# Fitting a Minibinder to the Helical Surface of Rpo6

A phenylalanine offers its aromatic ring at one edge of a helical site on Rpo6, a subunit of DNA-directed RNA polymerase. From there the surface runs past a leucine, a glycine and two alanines toward a tyrosine flanked by basic residues.

Target sequence: MSSYLESQELRKKYKEVREYVKIGPIFLTRYEKARIVGARALQISFGAPILVEKPKDMIDPIRIAQLELKSGILPLTIRREHPTDKSNFQDVPINKLILKKD

Starting minibinder, 92 residues: NMVPLDDKTFKKVIRSFRKVARYSVKVLKGEDTITEKDFKIINKVMGIVEDKAEEIFARELSKGNKKVSRKEFIGQLDELLDSQLDEEVKKL

Predicted complex (target, then binder):
Amino acid sequence: MSSYLESQELRKKYKEVREYVKIGPIFLTRYEKARIVGARALQISFGAPILVEKPKDMIDPIRIAQLELKSGILPLTIRREHPTDKSNFQDVPINKLILKKD
Amino acid sequence: NMVPLDDKTFKKVIRSFRKVARYSVKVLKGEDTITEKDFKIINKVMGIVEDKAEEIFARELSKGNKKVSRKEFIGQLDELLDSQLDEEVKKL
């Protein structure tokens, strides 16, 4: 097992994300996560196809949406606005952002 | 995709949004519990969401429609939920 190679890959990914992100942190914020998971859970509640493999007994749409986010499969984009100028924004695919552990 | 304008569907929509509201409050606060104050916020916000849902149902039914666009209906309610929760959580 080579933890050195994993560390090098993580540093490279952080640098790439830092260069891409113009507004806000390299991580998906808890506020952004709440909105994404909430919106996706509503889609699932109303019959949207589930995009990941899940345990058979997992039926809670919020739990399913969390699993989908964690898997990195959600093709969603978030809008980040500059704090003092709403016309200055960046649309960021959530898969570009780093997902913090809870 | 269309949402039927019936009582069963209305109740399901409100239940689903209430679950999302509870989840969102926990995440926004960074806490795994819902206090009595949190329930008051959730109930206030859900009253607004429910009123909007009733308004949309009544308007579409008065036009003679039996269904409404899922994307438009759920999307409008979700945007309202998010904006109202953000407003209430800022007060904390």

The binder met this surface with its first and third helices. Each trial made one substitution in the parent sequence, meaning the best design up to that point. All structures and outcomes were computed, and none was checked by experiment.

## 1. Val27 to Trp

In the binder's first helix, Val27 lay against target Arg30 and Ala34. With tryptophan there, predicted affinity fell steeply. The variant could not be placed reliably on the target, probably because the indole was too bulky for a space that had held valine.

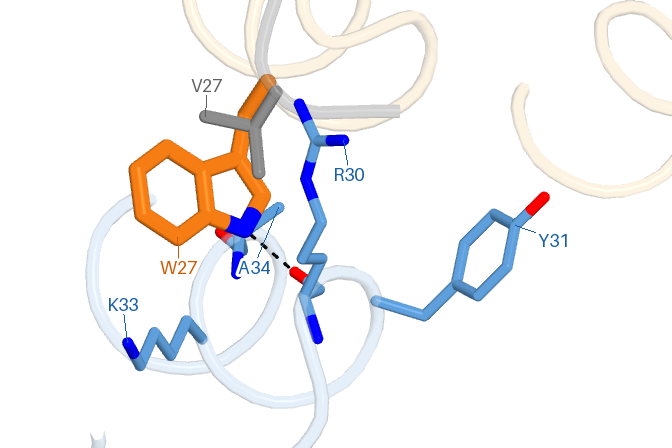
Val27 to Trp, with the old side chain in gray, the new one in orange, and target Arg30, Tyr31, Lys33 and Ala34 in blue. Each close-up shows one of several predicted models, with close polar atoms joined by dashes; a bond that most other predictions lack is treated as absent in the text.

## 2. Asp86 to Ala

Alanine replaced Asp86, a third-helix residue that formed a salt bridge with target Arg35. The ranking hardly moved, and the parent sequence stayed. Ala86 only grazed target Tyr31. The lost bridge was apparently worth little, as is common for charge pairs that compete with water.

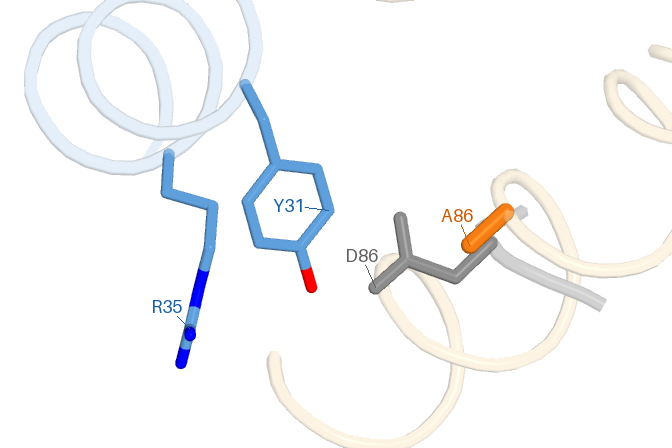
Asp86 to Ala beside target Tyr31 and Arg35.

## 3. Val20 to Thr

Val20, in the first helix, rested on target Gly38 and Leu42. Its threonine variant came out behind in the prediction and had no dependable binding geometry. Threonine resembles valine in shape, so the likely cost was placing a hydroxyl against a nonpolar patch.

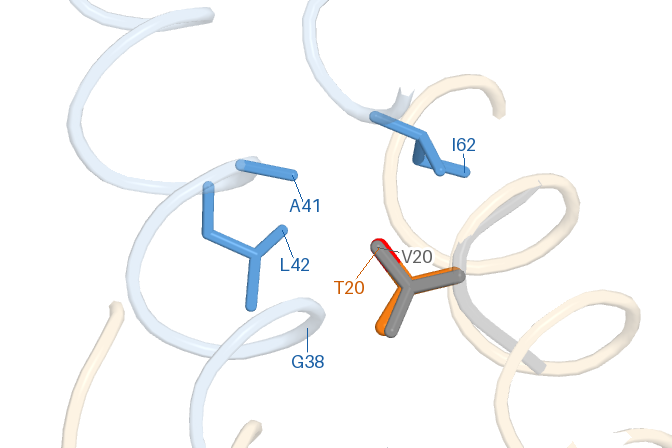
Val20 to Thr, overlaid on the parent's pose, near target Gly38, Ala41, Leu42 and Ile62.

## 4. Tyr23 to Leu

One turn along, binder Tyr23 touched target Val37 and Ile62. Changing it to leucine brought a large predicted loss. No convincing complex emerged, which suggested that a shorter, branched side chain could not supply the reach and flat face of the ring.

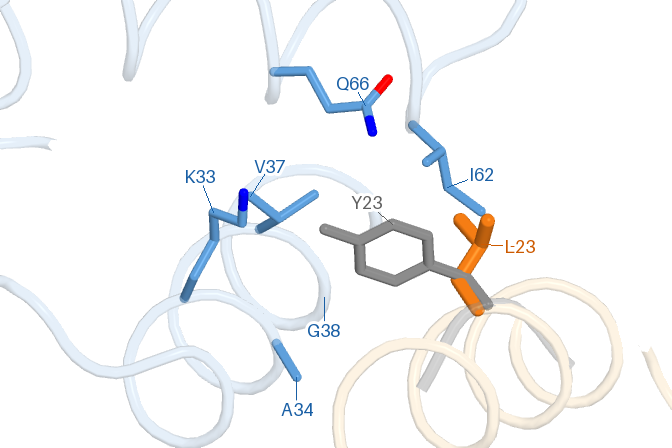
Tyr23 to Leu, superimposed on the parent's pose, with target residues including Val37, Ile62 and Gln66.

## 5. Asp82 to Glu

This trial lengthened Asp82, which leaned on target Arg35 from the third helix, to glutamate. The variant finished about level and was not kept. Glu82 both touched Arg35 and formed a salt bridge with it, while binder Asp86 picked up target Tyr31. Charge pairing again seemed to count for little here.

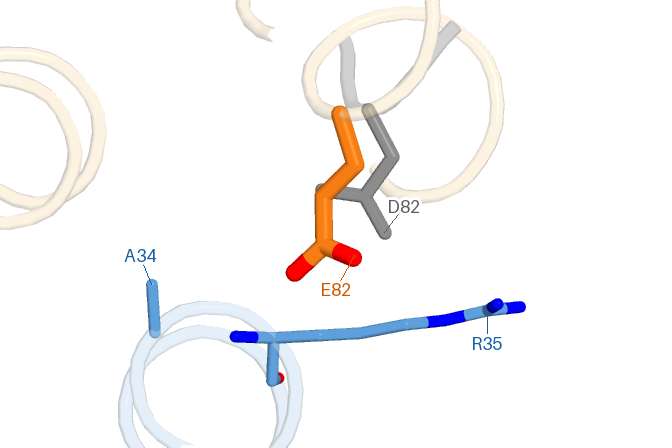
Asp82 to Glu next to target Ala34 and Arg35.

## 6. Phe17 to Leu

Phe17 of the first helix contacted target Leu42. Substituting leucine left predicted affinity essentially unchanged, so phenylalanine remained. Leu17 still met Leu42, and binder Tyr23 added a contact with target Gln66. A nonpolar side chain appeared sufficient, with or without a ring.

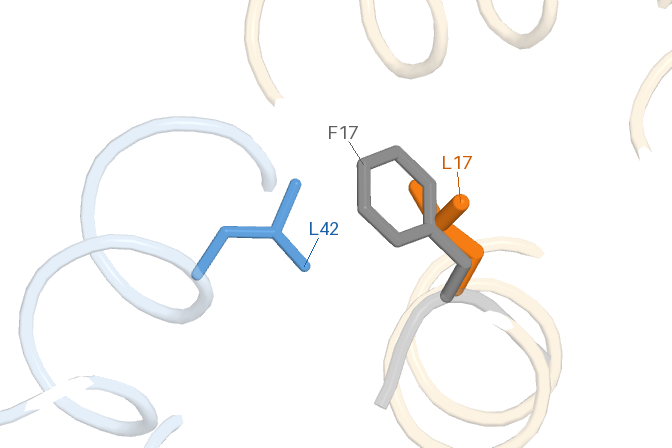
Phe17 to Leu alongside target Leu42.

## 7. Asp78 to His

Histidine took the place of Asp78, a third-helix residue lying against target Leu42. The variant ranked higher and became the parent sequence. His78 kept that contact and also reached target Ala39. Either the broader packing or the removal of a negative charge from a nonpolar surface could have accounted for the gain.

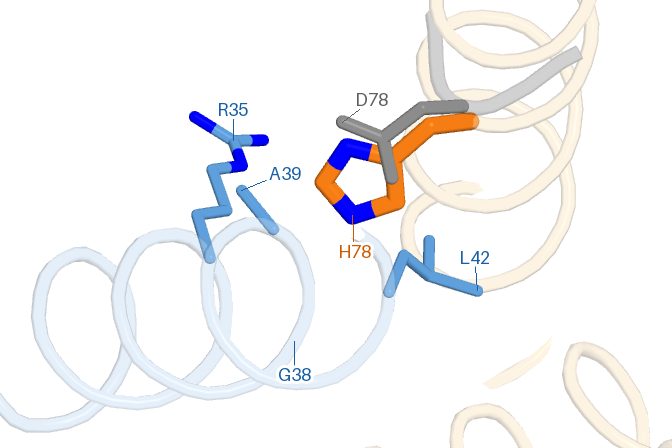
Asp78 to His facing target Arg35, Gly38, Ala39 and Leu42.

## 8. His78 to Leu

The binder's new His78, touching target Ala39 and Leu42, was exchanged for leucine. The prediction was close to a tie, and histidine stayed. Leu78 covered the same residues, implying that nothing unique to the imidazole ring was required.

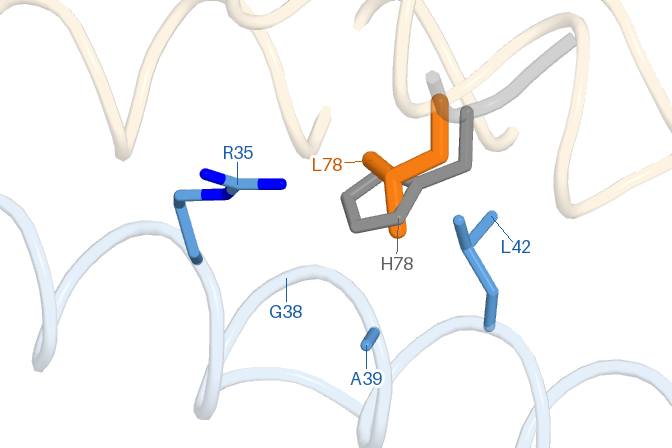
His78 to Leu with target Arg35, Gly38, Ala39 and Leu42.

## 9. Val20 to Phe

Binder Val20, seated over target Gly38 and Leu42, was enlarged to phenylalanine. By the score the variant was comparable, and it was not adopted. However, the binder took up a different pose, in which Phe20 had no consistent contact with the target. The tie therefore gave no evidence that a ring fitted where valine had been.

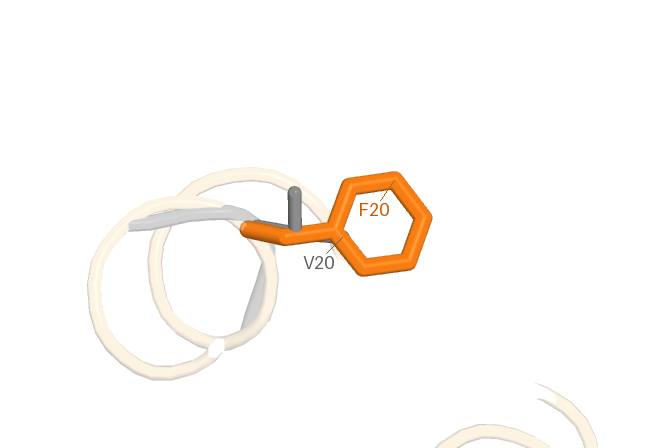
Val20 to Phe, with the old binder overlaid on the new pose and no target residue near enough to draw.

## 10. His78 to Asn

Asparagine was tried in place of binder His78, the neighbour of target Ala39 and Leu42. Predicted affinity held about steady, leaving the parent sequence as it was. Asn78 touched only Leu42. Elsewhere, binder Ser16 met target Phe46, and binder Asp82 lost the salt bridge it made to target Arg35 in the parent.

Histidine, leucine and asparagine thus performed alike. Since asparagine is close to aspartate in size but neutral, the earlier gain probably came mainly from removing the charge.

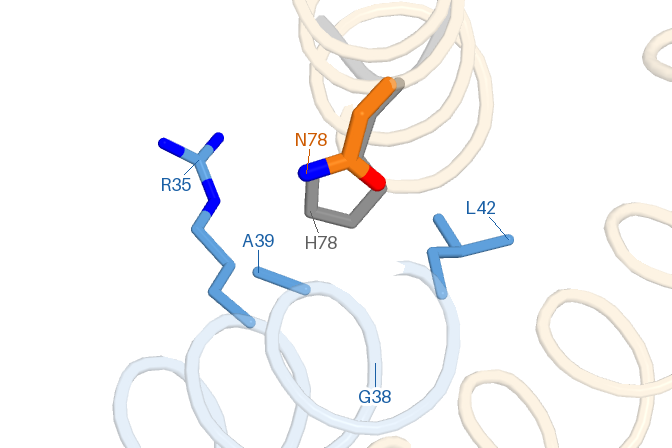
His78 to Asn near target Arg35, Gly38, Ala39 and Leu42.

## 11. Tyr23 to His

Binder Tyr23, lying across target Val37 and Ile62, was changed to histidine. The result was far inferior by the score, with no trustworthy placement on the target. Together with the leucine variant, this suggested that neither a small polar ring nor hydrophobicity alone could stand in for tyrosine's long aromatic side chain.

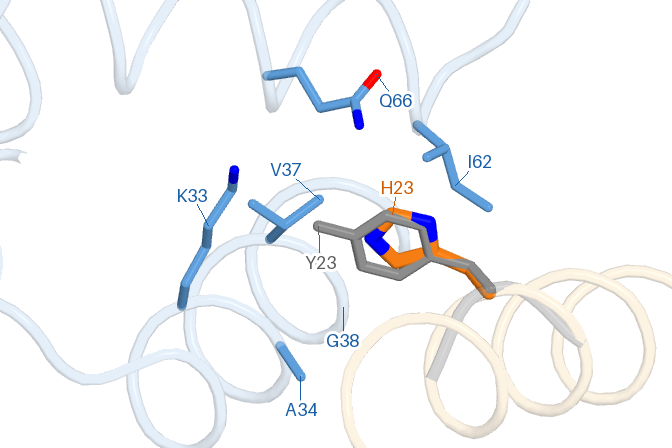
Tyr23 to His, laid over the parent's pose, with target residues including Val37, Ile62 and Gln66.

## 12. Arg70 to Phe

From the third helix, Arg70 made a hydrogen bond to the backbone of target Phe46. With phenylalanine in its place, predicted affinity rose, and the substitution was carried forward alongside His78. Phe70 packed against target Gln43 and Phe46, while binder His78 gained target Gly38. Covering an aromatic ring with another was plausibly worth more than a hydrogen bond from a flexible, charged side chain.

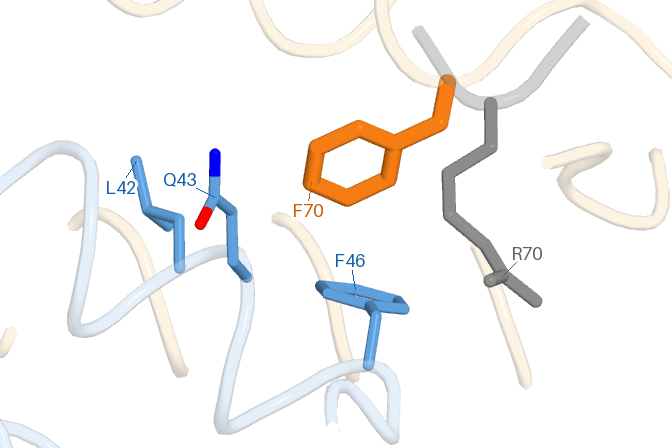
Arg70 to Phe beside target Leu42, Gln43 and Phe46.

## 13. Leu80 to Ile

Leu80, a third-helix residue without a lasting target contact, was swapped for its isomer isoleucine. There was no clear predicted gain or loss, and leucine was retained. Ile80 also stayed out of the interface, although binder Asp82 now packed against target Arg35. So mild a change away from the site presumably disturbed little.

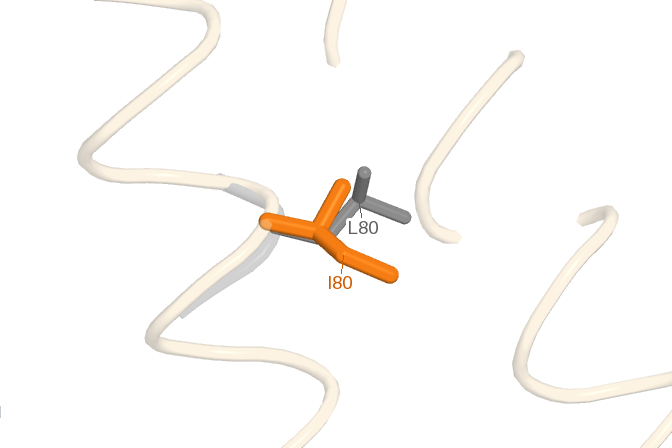
Leu80 to Ile, with no target residue close enough to show.

## 14. Val20 to Phe

Phenylalanine again replaced binder Val20 over target Gly38 and Leu42, this time in a parent sequence containing Phe70. The variant ranked much lower and found no well-defined pose. Glycine has no side chain, so it allows a neighbouring helix to approach closely, and a ring there probably forced the helices apart. In neither trial did Phe20 preserve a reliable version of the original arrangement.

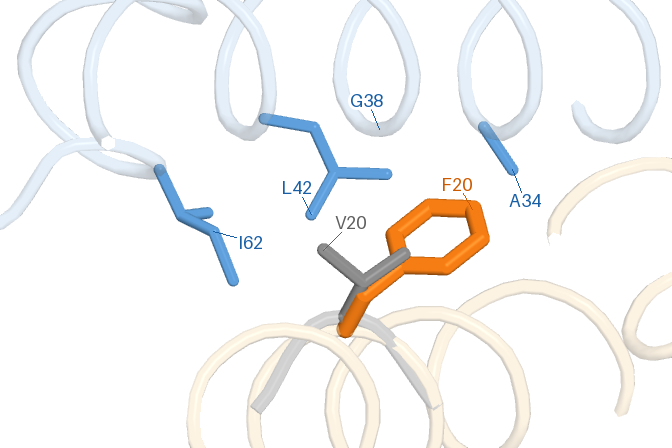
Val20 to Phe with target Ala34, Gly38, Leu42 and Ile62.

## 15. Asp82 to Met

Binder Asp82, salt-bridged to target Arg35, was replaced by methionine. This variant came out far ahead in the prediction and became the parent sequence. Met82 lay against target Tyr31, Ala34 and Arg35. In the binder's first helix, Val27 gained target Lys33, and the backbone of Lys29 hydrogen-bonded to target Arg30.

Glutamate had made little difference here, so extra length alone was an unlikely explanation. More probably, methionine's flexible nonpolar chain suited a surface made of the tyrosine ring, the alanine methyl and the hydrocarbon stem of the arginine.

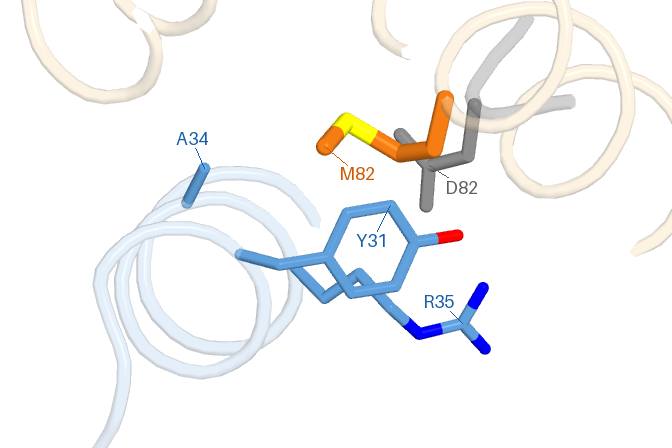
Asp82 to Met among target Tyr31, Ala34 and Arg35.

## 16. Leu28 to Ala

Leu28 of the first helix, in contact with target Tyr31, was trimmed to alanine. Predicted affinity fell, so leucine stayed. Ala28 made a backbone hydrogen bond to target Arg30 but no longer reached Tyr31. Binder Tyr23 gained target Ala34, whereas binder Val27, Lys29 and His78 lost their respective contacts with target Lys33, Arg30 and Gly38. Leucine's bulk may have helped seat the wider interface.

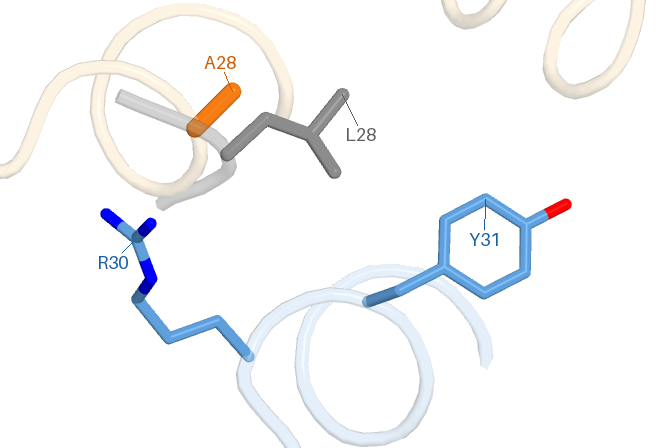
Leu28 to Ala next to target Arg30 and Tyr31.

## 17. Phe70 to Tyr

This substitution added a hydroxyl to binder Phe70, which rested on target Gln43 and Phe46. The two designs ranked about equally, and phenylalanine was kept. Tyr70 preserved the packing and hydrogen-bonded to the backbone of target Leu42 and Gln43, while binder Ile74 gained target Phe46. The ring seemed to provide the benefit, with the new bonds perhaps only repaying the cost of shedding water.

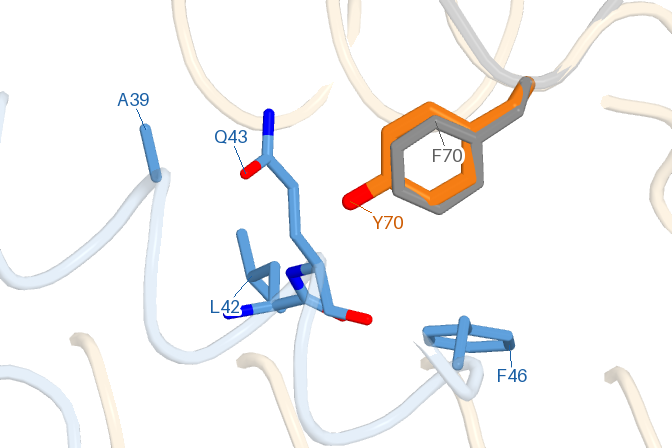
Phe70 to Tyr near target Ala39, Leu42, Gln43 and Phe46.

## What Rpo6 asks of a binder

The best design, from trial 15, combined Asp78 to His, Arg70 to Phe and Asp82 to Met. It ranked far higher than the start, and its interface was predicted with confidence.

Final sequence: NMVPLDDKTFKKVIRSFRKVARYSVKVLKGEDTITEKDFKIINKVMGIVEDKAEEIFARELSKGNKKVSFKEFIGQLHELLMSQLDEEVKKL

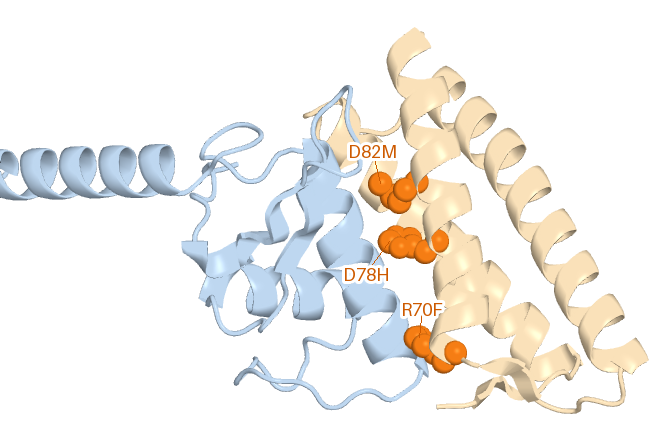
The final complex, with the target in pale blue, the binder in pale orange and the substituted side chains Phe70, His78 and Met82 as orange spheres.

On the binder's first helix, the predictions favored a close match in size: compact, nonpolar Val20 over target Gly38 and Leu42, aromatic Tyr23 across target Val37, Ile62 and Gln66, small Val27 beside target Ala34, and Leu28 on target Tyr31. Position 17 accepted either phenylalanine or leucine.

On the third helix, they favored an aromatic ring at position 70 against target Phe46, an uncharged residue at 78 beside target Leu42, and methionine at 82 across target Tyr31, Ala34 and Arg35. Salt bridges to that arginine and extra hydrogen bonds from position 70 earned little. By these predictions, the choices to avoid in the binder were a bulky ring at 20 or 27, a hydroxyl at 20, a shorter side chain at 23 or 28, and an acid at 78 or 82.